The target is a fibrinogen C-terminal domain-containing protein from Muscinae flies, possibly just one domain of it.

Target sequence: MEAMNRRIEDIWKKLEEVSQKQDEQTTQLQTLKPTTKEVIKPSCQAAAAKEKQNATANSQWTTILRRQDGSVDFYRNWTDYKKGFGNSPNGEFFIGLEKLHELTNSGPTQELTIILRDWDNEERYANFDNFKIGNESEKYKIESLGKYSGNAEDAMTFHLGKPFSTQDRNNGEANSTHCAQTWRGAWWFNNCFHSHLFGPYRQEKDKKSKGINWMQWKGFEYSLKFAEMKIRAKTDKTESKS

The site spans the target's N-terminal helix, from about M4 to T26, and a neighbouring patch rich in aromatic residues, including F158, W183, F193, H194 and F220. The binder is a 65-residue minibinder with three helices.

Starting binder: MFKSEKAEKLAEKAGKIFVKLYKKYKKEGRKEELKELIKLYYMIMAVYNGFKGDPEEYAEKVLSQ

Backbone model:
């Protein structure tokens, strides 16, 4: 604990220096830059168009995870994560790692879309155009993700090649933290995460907590209001036209 | 599992700085500053989560993927 505090403090000082330099630059620039128009333009139109496209013809999105209200306990063992659990199709649920392996390995290449919403109802997405996980003997590791696109930033590539772990099964490297127990969830941990969508659900009053996290958007001390993972055959976008 | 109050507070402050500056540097196309910011945040996350190795080496490996 004392050694951890010293190591964190040393790194914090470097980050604080970056923040202080940026605050000085921001103060100097505040008299020069209007910002409201640039923020409005891309998010409103892109979000609306994206929703309509995803809801229309030939969409065969399969929802594999939903978090929305805390009605389902996601701090579960390996057996539960393998077979799936929760209140499909309209509630909180996880489809199961074995089914997800089948869906990503037995047919066309699957794309993955992740939809996130914060407590201000801002919505972001991340898309990966070649999502595949291994079988149980490979600990359902993420075998591929493909190319990132979206506006949530890429918090998944950090987990590429990493095995899945649950509260009762630490599949991390020999010297790694038991991330599933530490963060009370399950994931393809990499000592531990940039994203963690299977963590505890926190209500709005406790949103500044460890829970459902997407580091590049809200950090690891902000728990999201909504998270959903969906997959679909990739070839629907490119190969259907050629 | 238990962390000191100091480590928790520093991790919380680091997350706020990261999100603020990440958005700014990304919007402004400041790629080198974004890389350094990400590196520092990965180092803090690694140590906070109990990583025992060299956090700078770890963070550089992540950035070079």
């Amino acid at each position: 604990m004392e050694a951890m505090n010293r190591r964190i403090e040393d790194i914090w000082k470097k980050l604080e220096e970056v923040s202080q330099k940026q605050d000085e630059q921001t103060t100097q620039l505040q008299t020069l830059k209007p910002t409201t128009k640039e923020v409005i333009k891309p998010s409103c139109q892109a979000a609306a168009a994206k929703e309509k496209q995803n809801a229309t013809a030939n969409s065969q999105w399969t929802t594999i995870l939903r978090r929305q209200d805390g009605s389902v306990d996601f701090y579960r063992n390996w057996t539960d994560y393998k077979k799936g659990f929760g209140n499909s199709p309209n509630g909180e649920f996880f489809i199961g790692l074995e089914k997800l392996h089948e869906l990503t390995n037995s047919g066309p290449t699957q794309e993955l879309t992740i939809i996130l919403r914060d407590w201000d109802n801002e919505e972001r997405y991340a898309n990966f155009d070649n999502f595949k996980i291994g079988n149980e003997s490979e600990k359902y590791k993420i075998e591929s993700l493909g190319k990132y696109s979206g506006n949530a930033e890429d918090a998944m590539t950090f987990h590429l090649g990493k095995p899945f772990s649950t509260q009762d099964r630490n599949n991390g490297e020999a010297n790694s933290t038991h991330c599933a127990q530490t963060w009370r969830g399950a994931w393809w941990f990499n000592n531990c995460f940039h994203s963690h969508l299977f963590g505890p659900y926190r209500q709005e009053k406790d949103k500044k907590s460890k829970g459902i996290n997407w580091m590049q958007w809200k950090g690891f001390e902000y728990s999201l209001k909504f998270a959903e993972m969906k997959i679909r055959a990739k070839t629907d976008k490119t190969e259907s036209k050629s | 599992m238990f962390k000191s109050e100091k480590a928790e507070k520093l991790a919380e402050k680091a997350g706020k700085i990261f999100v603020k500056l990440y958005k700014k540097y990304k919007k402004e196309g400041r790629k080198e500053e974004l890389k350094e910011l990400i590196k520092l945040y990965y180092m803090i996350m690694a140590v906070y989560n109990g990583f025992k190795g060299d956090p700078e080496e770890y963070a550089e490996k992540v950035l070079s993927q």

All structures and binding effects here are computed, not measured. Each mutant is built on the best design so far, called the reference, and compared with it.

## Mutant 1: L40->V

With L40->V in place, predicted binding is weaker than for the reference. In binder helix 2, L40 rests against target K14 and L15. The mutant yields no reliable pose, so it is only an inference that the shorter valine fails to reach them. L40 stays.

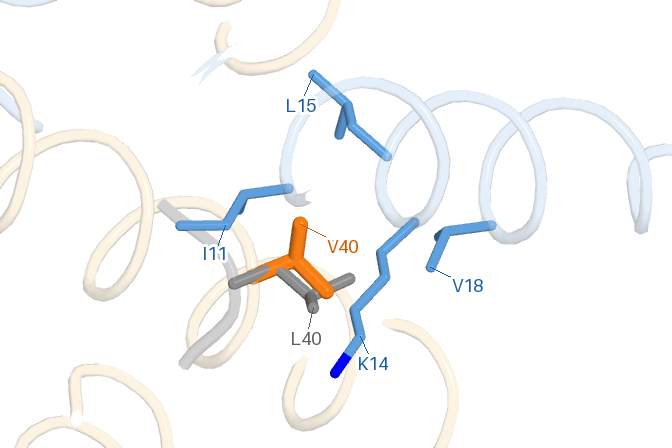
L40->V near target I11, K14, L15 and V18, with the old side chain gray, the new one orange and target residues blue. The close-ups each come from a single predicted structure, whose polar contacts are dashed; some don't hold up in repeat predictions, and the text doesn't count them.

## Mutant 2: K24->R

The predicted effect of K24->R is inconsequential. In binder helix 1, K24 only grazes target Q22 and T26. Arginine hydrogen-bonds to T26 and the Q22 backbone, while binder F18 loses target Q216. New bonds to exposed groups may do little more than replace bonds to water. The edit is not kept.

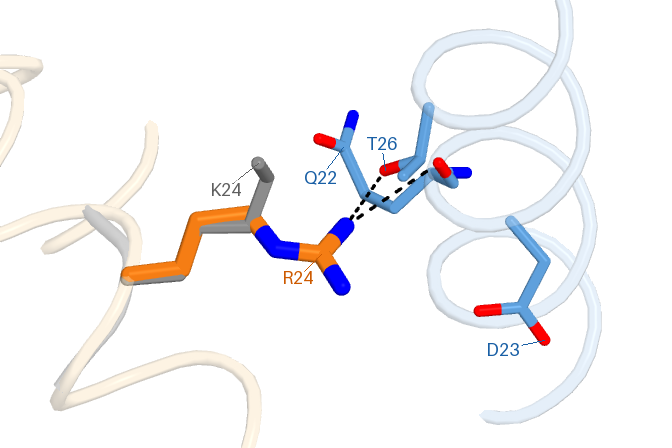
K24->R near target Q22, D23 and T26, with the old binder laid onto the new pose.

## Mutant 3: I44->L

I44->L is predicted to be affinity-enhancing. In binder helix 2, isoleucine meets target I11, whereas leucine also reaches I8 and W12. Leucine branches farther from the backbone, which probably fits this hydrophobic face of the target helix better. The mutant becomes the reference.

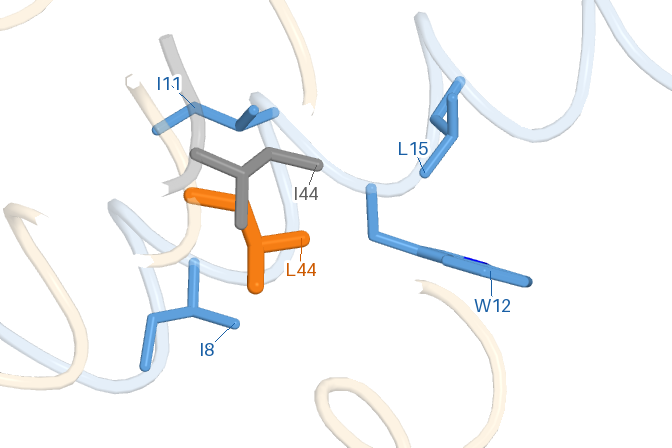
I44->L beside target I8, I11, W12 and L15.

## Mutant 4: K23->R, M45->F

With K23->R and M45->F installed, the design is expected to be a superior binder. In binder helix 1, K23 sits near the like-charged target R124, and its replacement has no persistent contact here. In helix 2, M45 touches target F220, while phenylalanine adds W183, F193 and M215. Binder L44 loses target W12. A ring nesting in this aromatic cluster is the likelier source of the gain, though neither edit is tested alone. Both carry forward.

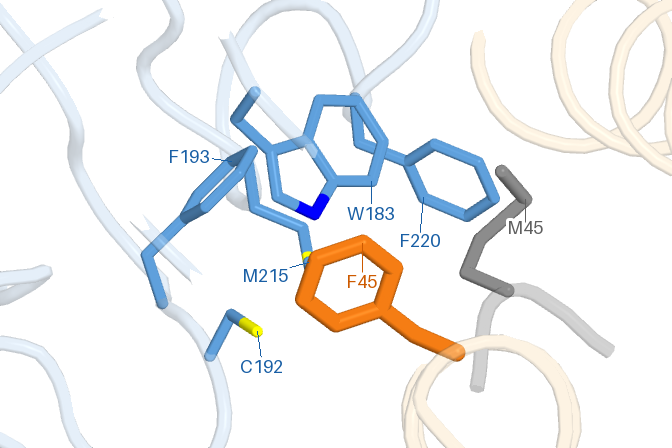
M45->F among target W183, C192, F193, M215 and F220.

## Mutant 5: A11->N, Q65->R

Grafting A11->N and Q65->R onto the reference loosens its predicted grip. A11, in binder helix 1, lies against target F220. Asparagine gives that up and merely brushes E221, and binder Y48 loses F220 too. At the binder's C-terminus, Q65 grazes target T157 and arginine finds no lasting partner. A polar amide may suit the F220 ring poorly, but the edits are not separated. Both are dropped.

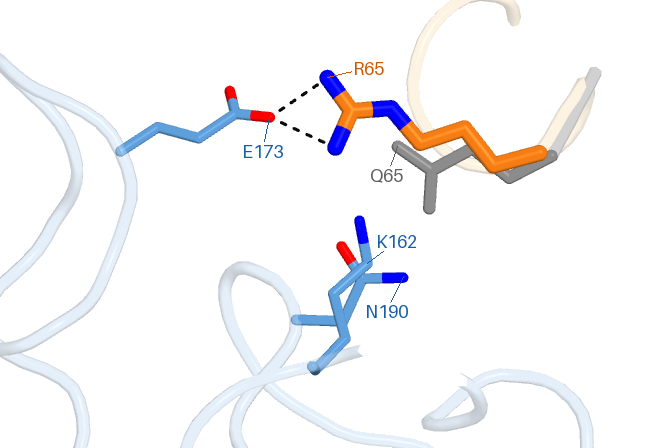
Q65->R near target K162, E173 and N190, with the old binder laid onto the new pose.

## Mutant 6: I38->F, K52->E, G53->I

Here I38->F, K52->E and G53->I together raise predicted binding. In binder helix 2, I38 has no stable partner, while phenylalanine reaches target H194, a plausible ring-to-ring fit. In the following loop, K52 grazes target R7 and the G53 backbone hydrogen-bonds to it. Neither replacement holds a contact in this model, although glutamate removes a positive charge near R7. Elsewhere, binder E12 gains a salt bridge to target K208. Credit cannot be divided, and all three edits enter the reference.

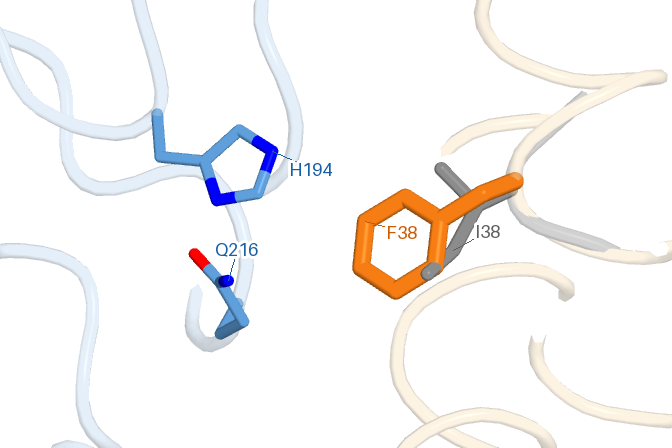
I38->F beside target H194 and Q216, with the old binder laid onto the new pose.

## Mutant 7: Y42->M

With Y42->M, computed binding is far weaker than for the reference. Y42, in binder helix 2, hydrogen-bonds to target H194. Methionine lies against M215 instead, with neither a ring nor a hydroxyl to offer. New polar contacts from binder R23 and E52 do not compensate, suggesting that tyrosine is an anchor. Y42 stays.

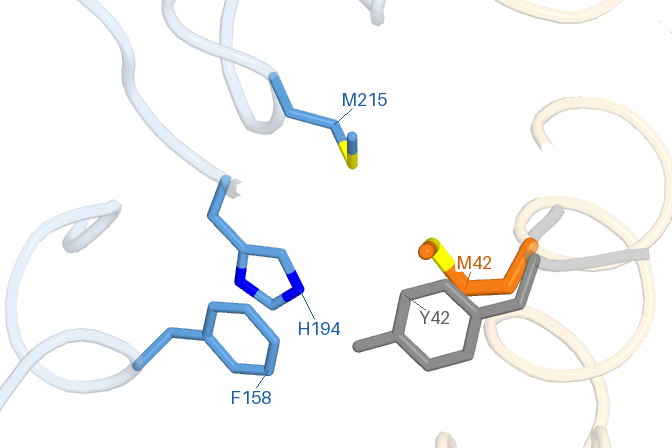
Y42->M near target F158, H194 and M215.

## Mutant 8: R23->N, F38->R

The computed verdict on R23->N with F38->R is strongly detrimental. Asparagine removes a positive charge near target R124 but only skims E153. At binder position 38, arginine trades the ring's packing on target H194 for glancing contact with it and F158. That lost packing may matter, though either edit could be responsible. Neither is kept.

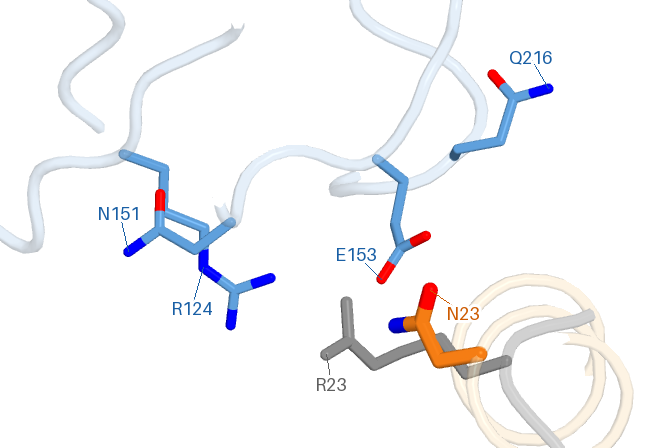
R23->N near target R124, N151, E153 and Q216.

## Mutant 9: R30->L

R30->L is classed as strongly affinity-reducing in the prediction. From the loop after binder helix 1, R30 hydrogen-bonds to target Q22. Leucine's side chain cannot make that bond, which may explain the drop, but the mutant has no trustworthy pose to inspect. R30 stays.

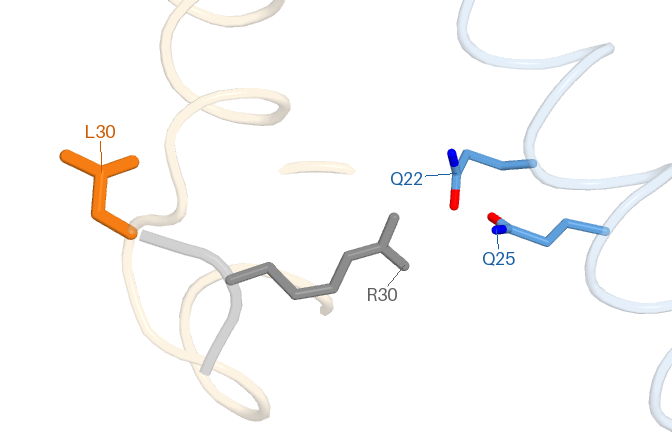
R30->L near target Q22 and Q25, with the mutant laid onto the earlier design's pose.

## Mutant 10: L21->S, F38->T, V47->W

With L21->S, F38->T and V47->W installed, the model gives a far inferior binder. L21, in binder helix 1, covers target V18, S19 and Q22, while serine scarcely reaches V18 and Q22. Threonine at 38 loses target H194. V47, in helix 2, fits against target R7, I8 and I11, but tryptophan keeps only I8. Packing thins at every edited position, so no single edit can be blamed. All are discarded.

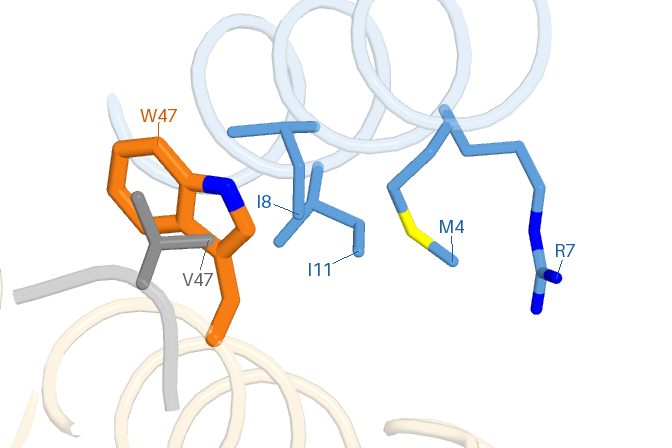
V47->W near target M4, R7, I8 and I11.

## Mutant 11: V47->Y

Adding V47->Y to the reference weakens its modelled hold on the target. Tyrosine keeps target R7 and I11 but exchanges I8 for M4. Like tryptophan, it fails to reproduce valine's fit, suggesting that a large ring is awkward this close to the target helix. V47 stays.

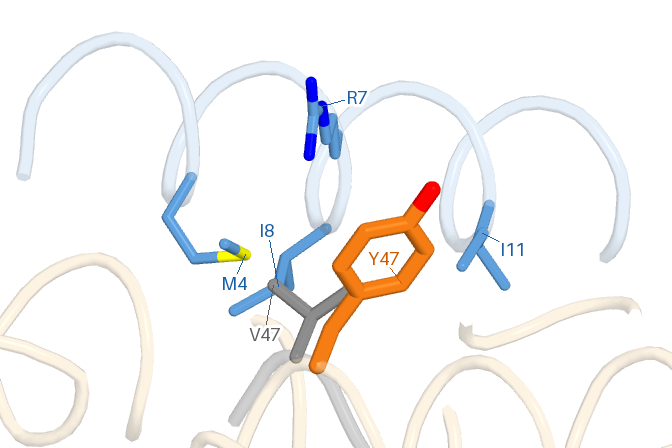
V47->Y near target M4, R7, I8 and I11.

## Mutant 12: Y25->S

Here Y25->S sharply lowers predicted binding. Y25, in binder helix 1, lies against target Q22. Serine hydrogen-bonds to Q22 instead, while binder F18 loses target M215 and binder K6 loses its salt bridge to target E9. The ring's broad surface seems worth more than a small polar contact. Y25 stays.

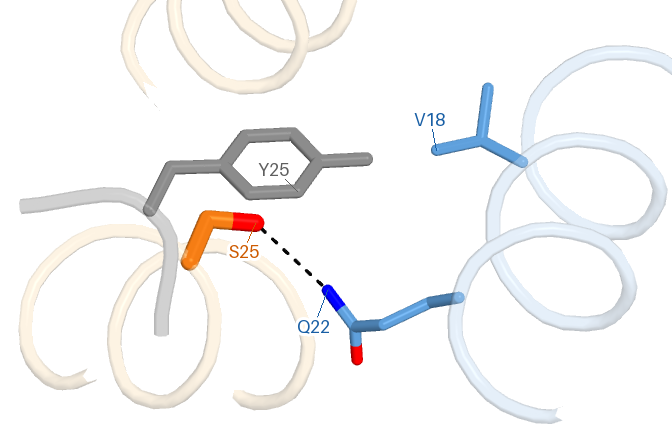
Y25->S beside target V18 and Q22.

## Mutant 13: M43->Q

With M43->Q in place, predicted binding is stronger than for the reference. In binder helix 2, methionine and glutamine alike only graze target I11. Elsewhere, binder A7 gains target I8, and binder A14 and I17 gain W12, while I17 loses L15 and E16. The contacts do not clearly explain the gain. The mutant becomes the reference.

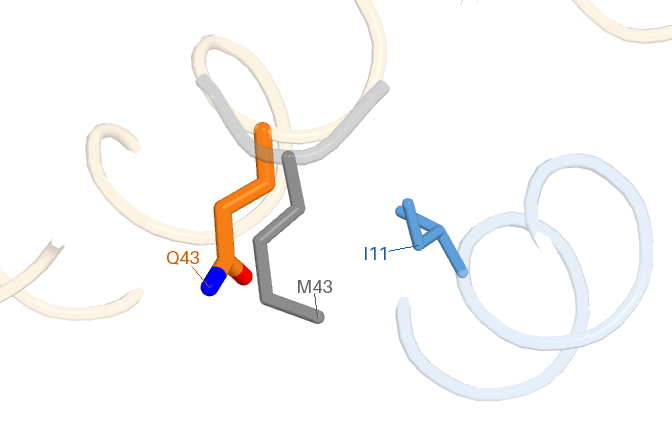
M43->Q beside target I11.

## Mutant 14: A14->V, R30->K

A14->V with R30->K comes out as detrimental in the calculation. In binder helix 1, A14 meets target W12, and valine adds L15, while binder A7 loses target I8. R30 hydrogen-bonds to target Q22 and Q25, which lysine only brushes. As with leucine at 30, arginine's bonds may be missed, although valine could also contribute. Both edits are dropped.

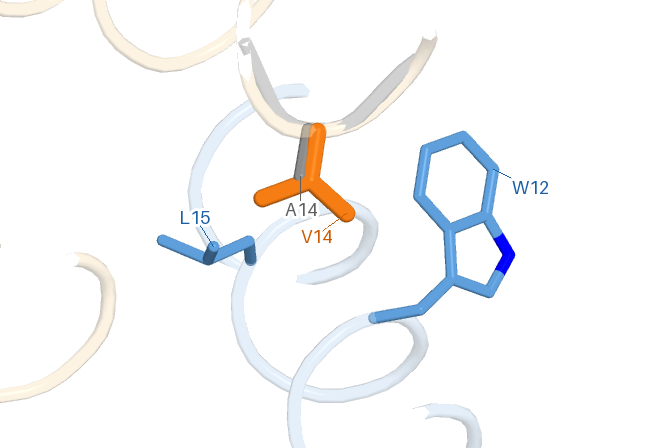
A14->V beside target W12 and L15.

## Mutant 15: K26->Y

K26->Y is predicted to be affinity-reducing. In binder helix 1, both side chains make only marginal contact with target E153. Tyrosine removes a positive charge near that acid, a possible cost, and binder F38 and Y42 lose target Q216 and M215, respectively. K26 stays.

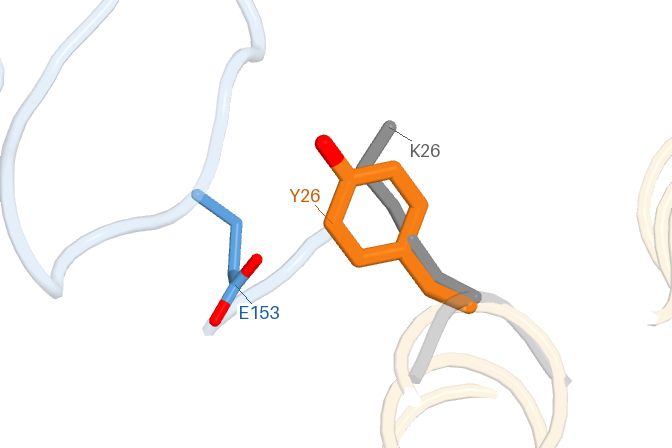
K26->Y beside target E153.

## What this target wants

The best design is mutant 13, carrying K23->R, I38->F, M43->Q, I44->L, M45->F, K52->E and G53->I. Its predicted binding is far better than the start's, and its interface is modelled with confidence.

Final binder: MFKSEKAEKLAEKAGKIFVKLYRKYKKEGRKEELKELFKLYYQLFAVYNGFEIDPEEYAEKVLSQ

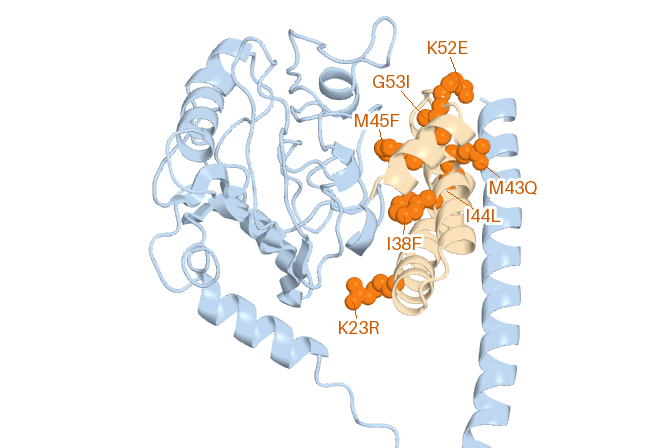
The final complex, with the target pale blue, the binder pale orange and side chains that differ from the start as orange spheres.

Along the target's N-terminal helix, the predictions favor well-fitted aliphatic side chains: binder L40 against K14 and L15, L44 against I8 and I11, and V47 against R7 and I8. Farther along, they favor binder Y25 lying on target Q22 and R30 hydrogen-bonding to Q22 and Q25.

On the aromatic patch they favor rings. In the final model, binder Y42 packs against target H194 and hydrogen-bonds to the backbone of N191 through F193. Binder F45 sits among target W183, F193, M215 and F220, and binder F38 meets H194 and Q216, although neither phenylalanine is tested alone. Around the edge, they favor keeping K26 near target E153 and, for unclear reasons, glutamine over methionine at 43.

The predictions disfavor shortening L40, placing a large ring at 47, removing the tyrosine at 25 or 42, and replacing R30. An added hydrogen bond alone, as at 24 or 25, need not improve predicted binding.